The target is the allergen Asp f 15, from Eurotiales.

Target sequence: MKLNPLHTTSSLLALLLSFSPSATTLAAAAAAAGNTTATTLATFDTAYDDASLSLSTVTCSNGENGLVTKGYNTIGDLPTKNVGGSLTIKGWNDPNCGACYSLSYKNETVYVLAIDVAISQFNVAQKVLDQLTHGHAQEFGSVEVEYEKVDGEKCGL

Starting binder sequence: DEIEEALKILKEKYGDKAENVYEKYKDKISEEAAKAVLVLVAELVEQGKTPEEIMTAANLVRALFIKEDKVRYFVKDINEIVNQ

Modelled complex:
Amino acid sequence: MKLNPLHTTSSLLALLLSFSPSATTLAAAAAAAGNTTATTLATFDTAYDDASLSLSTVTCSNGENGLVTKGYNTIGDLPTKNVGGSLTIKGWNDPNCGACYSLSYKNETVYVLAIDVAISQFNVAQKVLDQLTHGHAQEFGSVEVEYEKVDGEKCGL
Amino acid sequence: DEIEEALKILKEKYGDKAENVYEKYKDKISEEAAKAVLVLVAELVEQGKTPEEIMTAANLVRALFIKEDKVRYFVKDINEIVNQ
């Protein structure tokens, strides 16, 4: 193999390692606060608005905790269409696959089913960000949300 | 060419499958995205990483390319090869 590990592979691996320690540090700070609702950015990805999107394309695909394993094949098969990637999912088959989160922005709250990885944020269907922003997802691109893991019944599980 | 070298490594383990997936997507995704996925996967294969570890890394690279919606399908097809 004649890859340039210093230029290509080292940069990607360093990015992955940097996010891992940083995410752990932020999680530790949030845990120390106890009942304090955490905040992060929420962006959107219109691929999640496609009900025909195969769940085999997302991180929470197969494996014991995957959504395909639980009998869902497309986003349209899920009990909610308010879906996205979550910073709480560290990789394939993460225990947080299929977890439900409340996302709040300026007194709007949407319950999001976590189906995918997102490095340091939520990355949700545009419809979710439009609900939070009263139709301004495209204009804002991202907003800061408060989030909390909640009972799966809130996402229709 | 880093992509060509990555595909040669993946061919030793998976046959032509990775090259066929690359050919399917090369005109639909940026060269940067294709390189990031294939080079990383090839490197992890050479290190003897598990399919779970490889798929986790590939999905993180996909998340870095949020604005290229076809990268999701490219990564999905690569992960199907890795998880066989």

All structures and binding effects described here were predicted by a model, and none was measured in an experiment.

Trial 1 introduced Arg62Thr + Leu64Tyr into the starting binder, and the predicted effect was negative. Both positions lay in the binder's fourth helix. The model could not place either the starting design or the variant reliably on the target, so no contacts explained the decline.

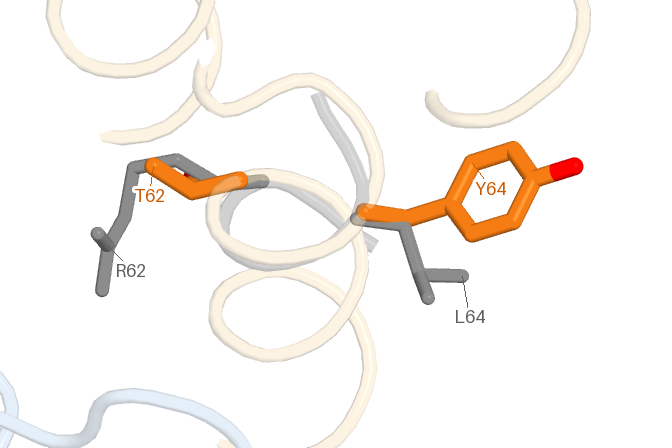
Arg62Thr + Leu64Tyr, with the old binder laid onto the new pose, old side chains gray and new ones orange; target residues, blue in these close-ups, are too distant to appear. Each close-up shows one of several predicted models, with close polar atoms joined by dashes; the text follows the consensus of the predictions, so the two can differ.

In trial 2, Glu80Pro was predicted to be deleterious. The binding arrangement remained uncertain. Proline lacks the backbone hydrogen that helical bonding needs, so it may have disturbed the binder's fifth helix.

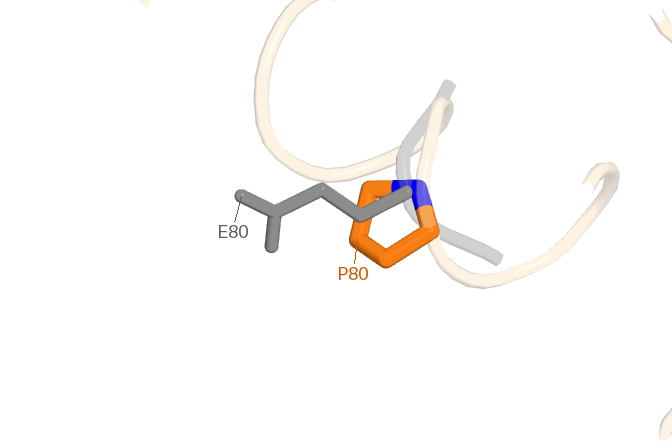
Glu80Pro, with the old binder laid onto the new pose and no target residue near enough to draw.

Trial 3 tested Arg62Ala + Lys76Tyr, and computed binding went down. The pair removed positive charges from the fourth and fifth helices, but there was still no dependable pose to show whether either charge mattered.

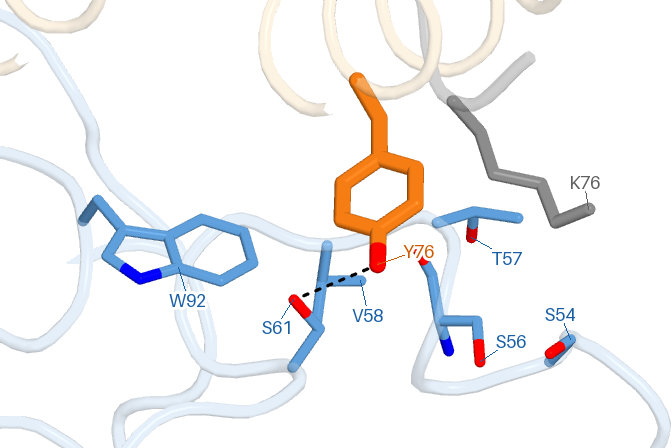
Lys76Tyr with target residues Ser54, Ser56, Thr57, Val58, Ser61 and Trp92.

Trial 4, Arg62Met alone, also had a negative predicted effect. Methionine kept a long, flexible side chain while giving up the charge. This hinted that length was not enough at binder position 62, although the complex remained unresolved.

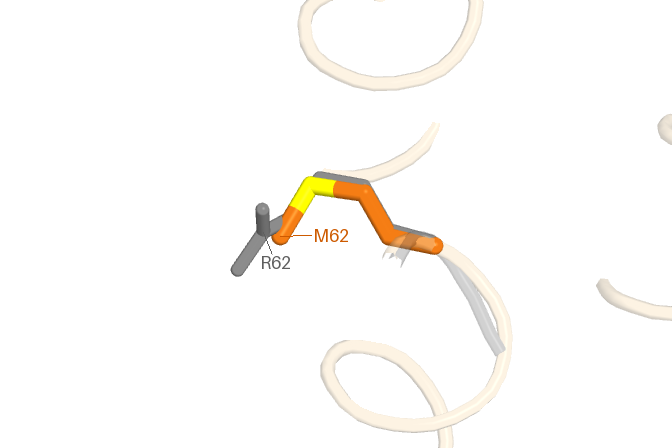
Arg62Met, with the old binder laid onto the new pose and no target residue within drawing range.

Trial 5 combined Glu5Gln + Gln47Glu and was predicted to be beneficial, becoming the best design so far. The binder now had a credible pose. Yet Gln5, in its first helix, made no consistent contact, and Glu47, in its third, only grazed the target's Thr8. These contacts did not explain the gain, and neither mutation could be credited alone. Both were carried forward.

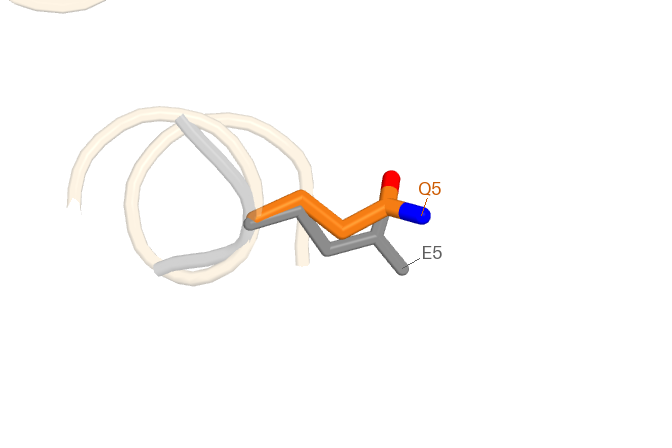
Glu5Gln, with the old binder laid onto the new pose and no target residue close enough to show.

With Thr56Ile in trial 6, computed binding went down sharply. In the fourth helix, the binder's Thr56 had rested against target Gly91 and hydrogen-bonded to the backbone of target Trp92. The variant had no reliable pose. Isoleucine is branched like threonine but is larger and has no hydroxyl, which suggested that this spot needed a small polar group.

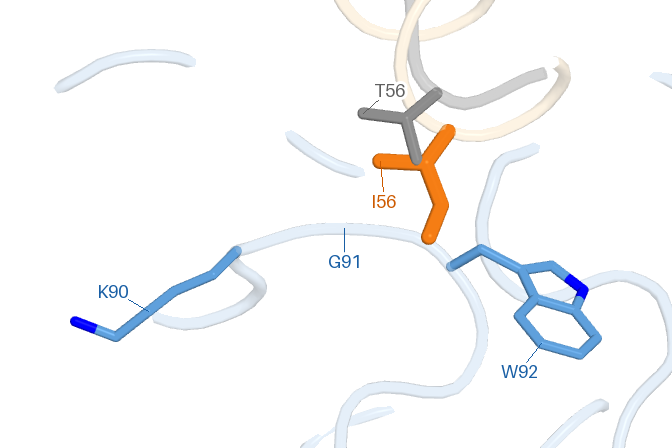
Thr56Ile with target residues Lys90, Gly91 and Trp92.

In trial 7, the predicted effect of Arg62Val + Arg72Gly was strongly negative. The binder's Arg62 had formed a hydrogen bond with target Thr59 and a salt bridge with target Asp116, while Arg72, in the fifth helix, had paired with target Asp45. Without these arginines the pose became uncertain. Losing the partners of both aspartates was a likely cause, though the damage could not be divided between the mutations.

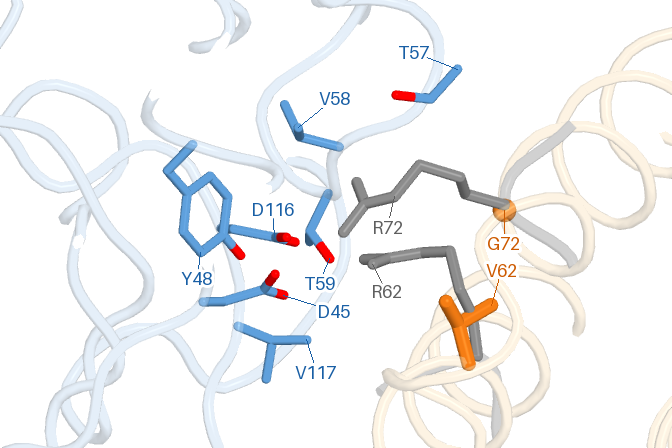
Arg62Val + Arg72Gly laid onto the earlier design's pose, with target residues including Asp45, Thr57, Thr59 and Asp116.

Ala63Arg, in trial 8, was predicted to be highly deleterious. The binder's Ala63, in the fourth helix, had only brushed target Val117, and with arginine the model no longer settled on a placement. A charged group was probably a poor match for the nonpolar stretch of target loop from Val117 to Ile119.

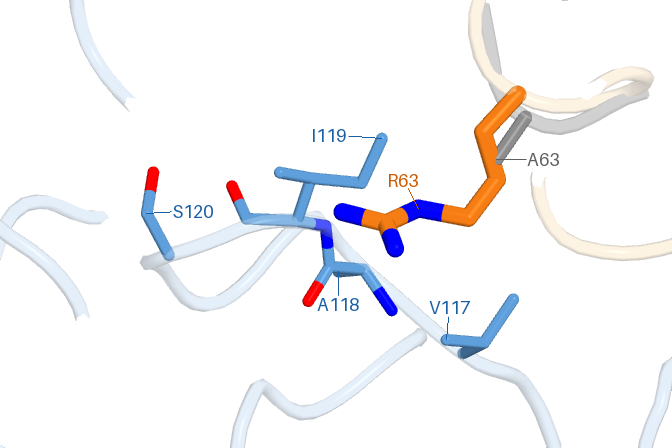
Ala63Arg laid onto the earlier design's pose, with target Val117, Ala118, Ile119 and Ser120.

Trial 9 reversed a charge in the third helix with Glu43Arg, and computed binding fell. The binder's Glu43 had made only marginal contact with target Ser11, too little to explain why the variant lacked a dependable pose.

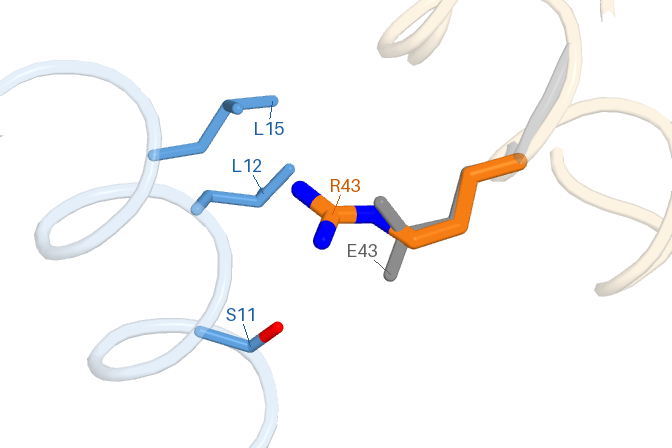
Glu43Arg laid onto the earlier design's pose, with target Ser11, Leu12 and Leu15.

For Val61Gln in trial 10, the predicted effect was negative. The binder's Val61 had no steady contact with the target, yet the pose became unreliable. A polar replacement may have upset the binder's own packing around the fourth helix, but the contacts gave no direct explanation.

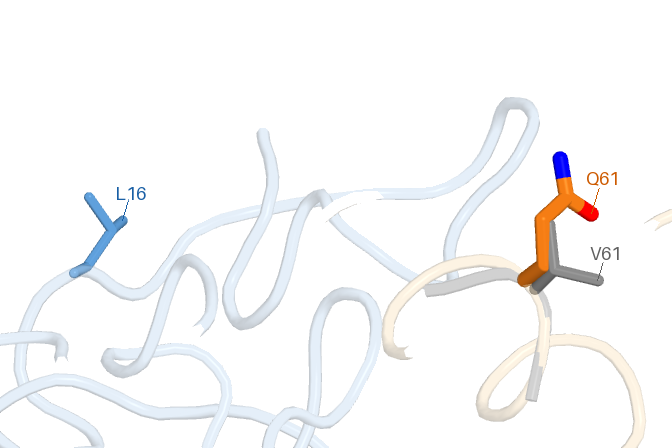
Val61Gln with target Leu16.

Trial 11 tested Ala63Trp, which was predicted to be beneficial and was kept in the best design so far. Where alanine had scarcely reached target Val117, tryptophan hydrogen-bonded to that residue's backbone and lay against Val117, Ala118, Ile119 and Gln121. The binder's Leu60 also gained packing against target Val117 and Ile119. Set beside the arginine result, this suggested that the site welcomed bulk in the form of a broad, largely nonpolar ring.

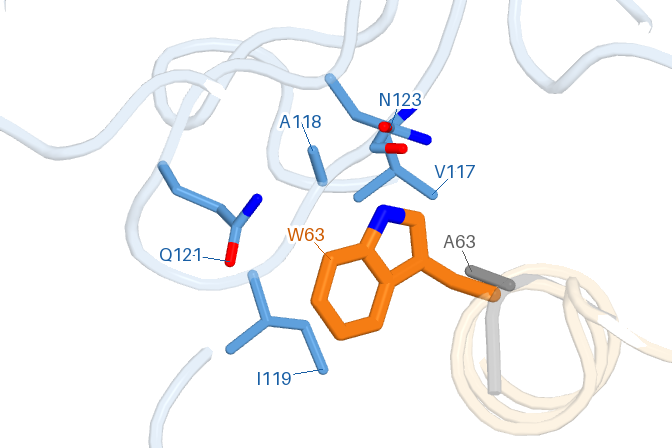
Ala63Trp with target Val117, Ala118, Ile119, Gln121 and Asn123.

In trial 12, Glu52Lys sent computed binding steeply down. The binder's Glu52, in the fourth helix, had lain against target Trp92, and the lysine variant could not be placed with confidence. Lysine can often pack on an aromatic ring, so that contact alone did not account for the loss.

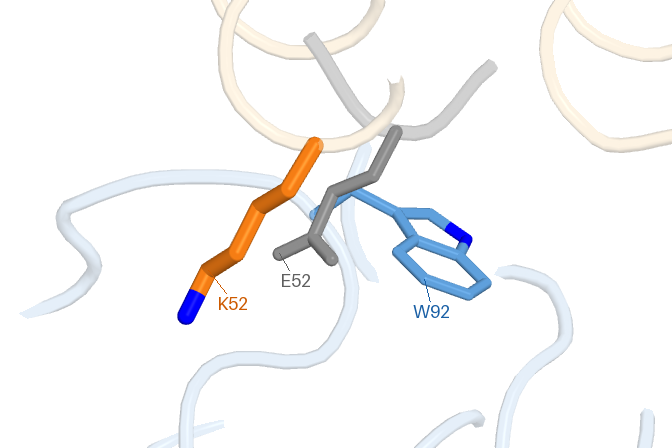
Glu52Lys with target Trp92.

Glu52Tyr followed in trial 13, with a strongly negative predicted effect. An aromatic side chain did not reproduce glutamate's contact with target Trp92, and the pose was again uncertain. Both replacements removed a negative charge, which may have mattered even though Glu52 showed no salt bridge to the target.

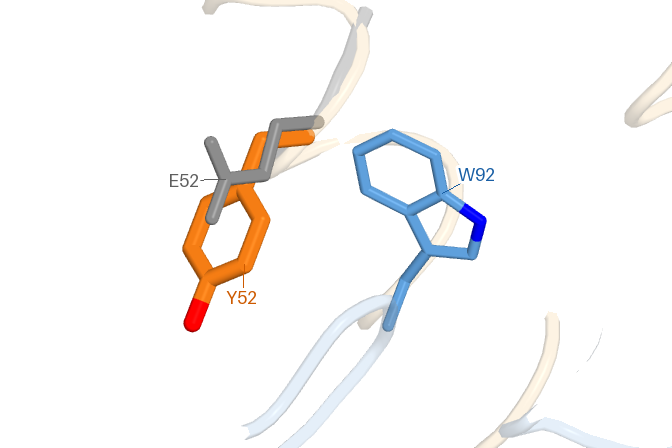
Glu52Tyr with target Trp92.

Trial 14, Ile66Thr, was predicted to be markedly deleterious. From a binder loop just after the fourth helix, Ile66 had packed against target Asp45, which threonine hardly reached. The binder's Trp63 also lost both its hydrogen bond and its packing with target Val117. The larger, nonpolar isoleucine therefore seemed to help seat the neighbouring part of the interface.

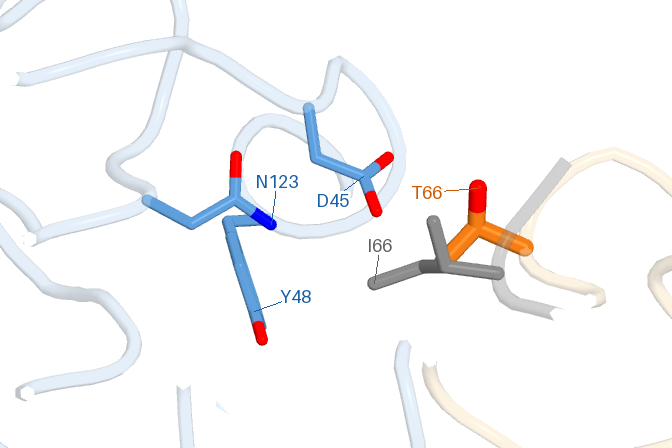
Ile66Thr with target Asp45, Tyr48 and Asn123.

With Arg62Gln in trial 15, computed binding dropped a long way. In the best design so far, Arg62 had hydrogen-bonded to target Thr59 and the backbone of target Thr57, besides forming its salt bridge with Asp116. The glutamine variant had no trustworthy pose. Glutamine can donate hydrogen bonds but is shorter and neutral, so this single mutation pointed to a need for positive charge with enough reach.

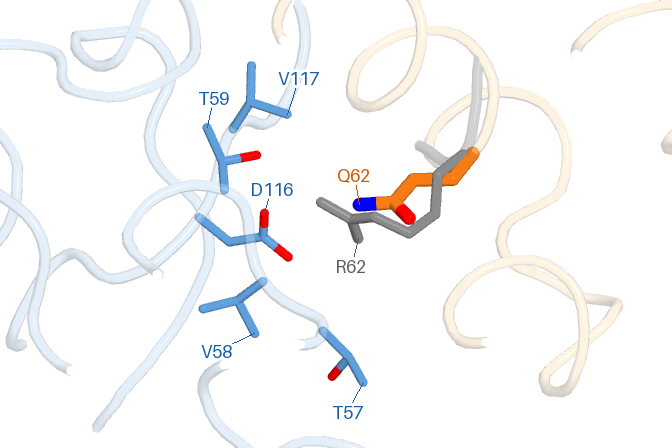
Arg62Gln laid onto the earlier design's pose, with target Thr57, Val58, Thr59, Asp116 and Val117.

Trial 16 paired Glu52Gln + Arg72Lys, and the predicted effect was strongly negative. The binder's Glu52 had packed on target Trp92, while Arg72 had bridged to target Asp45 and rested on Thr57. Although both substitutions were conservative, no reliable pose survived. The cause could have been the lost charge at position 52, the loss of arginine's broad guanidinium group at 72, or both.

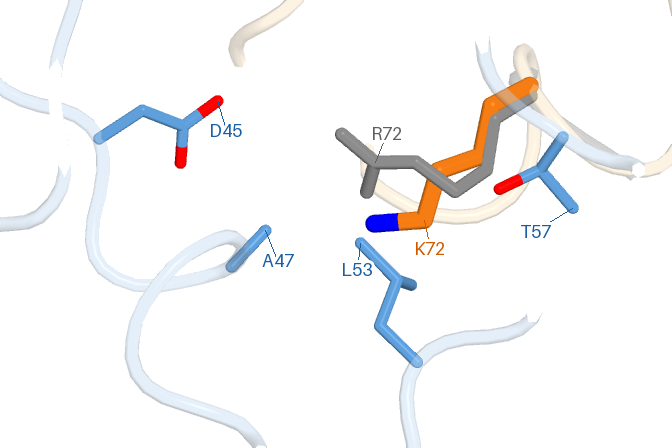
Arg72Lys laid onto the earlier design's pose, with target Asp45, Ala47, Leu53 and Thr57.

In trial 17, Asn59Phe raised computed binding substantially and gave a new best design so far. The binder's Asn59, in the fourth helix, had packed only against target Thr59, whereas phenylalanine also reached target Val58 and Trp92. The pose shifted. Binder Trp63 gained packing on target Asn123, binder Asn79 formed a hydrogen bond with target Asn62, and binder Asn83 came to rest on target Trp92.

Some contacts were given up: binder Leu60 left target Val117, Arg62 lost its hydrogen bond to target Thr59, and Trp63 lost its bond to the Val117 backbone. Covering nonpolar surface with the new ring, together with the added contacts from the fifth helix, apparently outweighed these losses.

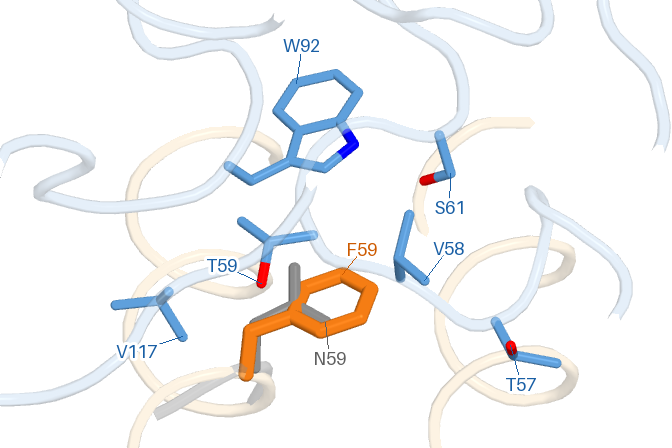
Asn59Phe with target Thr57, Val58, Thr59, Ser61, Trp92 and Val117.

Trial 18 tested Arg62Lys, which was predicted to be beneficial and was retained. In the shifted pose, the binder's Arg62 had been left with its salt bridge to target Asp116. Lysine kept that bridge and added a hydrogen bond to the backbone of target Thr57, while binder Leu60 regained its packing on target Val117. Unlike every earlier replacement at this position, lysine preserved the positive charge, and its slimmer tip may have suited the new arrangement better.

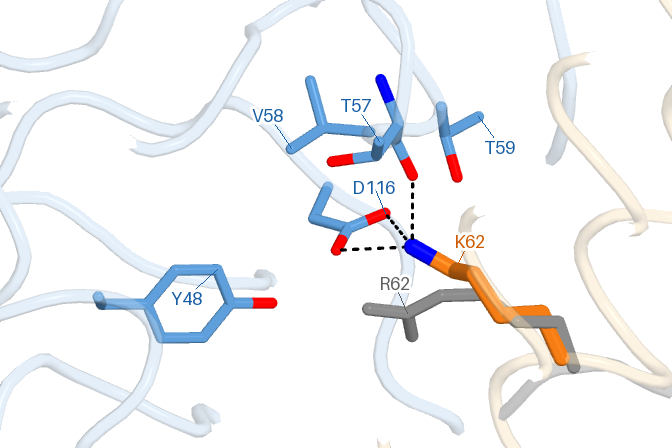
Arg62Lys with target Tyr48, Thr57, Val58, Thr59 and Asp116.

The best design overall carried Glu5Gln + Gln47Glu + Asn59Phe + Arg62Lys + Ala63Trp. Its predicted binding was far better than that of the starting design, and its interface was modelled with confidence.

Final binder sequence: DEIEQALKILKEKYGDKAENVYEKYKDKISEEAAKAVLVLVAELVEEGKTPEEIMTAAFLVKWLFIKEDKVRYFVKDINEIVNQ

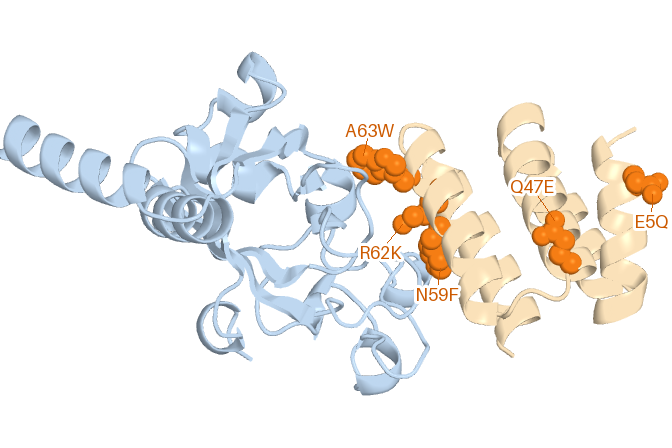
The whole final complex, with the target pale blue, the binder pale orange and the side chains that differ from the start shown as orange spheres.

For this target, the predictions favored an interface carried by the binder's fourth and fifth helices, with aromatic side chains covering a site made largely of loops. Phenylalanine at binder position 59 suited target Val58, Thr59 and Trp92. Tryptophan at 63 suited target Ala118, Ile119, Gln121 and Asn123, with Leu60 alongside on Val117 and Ile119. Target Trp92 was a focal point, also meeting binder Glu52, Met55, Thr56 and Asn83.

The predictions also favored long, positive side chains opposite the target's aspartates: lysine at binder position 62 for Asp116 and arginine at 72 for Asp45, although position 72 was never changed alone. A small hydroxyl-bearing residue at binder position 56 suited the backbone of target Trp92. Binder Tyr73 and Lys76 packed around target Thr57, and Asn79 hydrogen-bonded to target Ser61 and Asn62, but these contacts were not tested individually.

The changes to avoid in the binder, according to the predictions, were a neutral residue at 62, arginine at 63, isoleucine at 56, replacement of Glu52, and polar substitutes for Val61 or Ile66. Positions with little or no target contact also needed care, since changes there moved computed binding in both directions.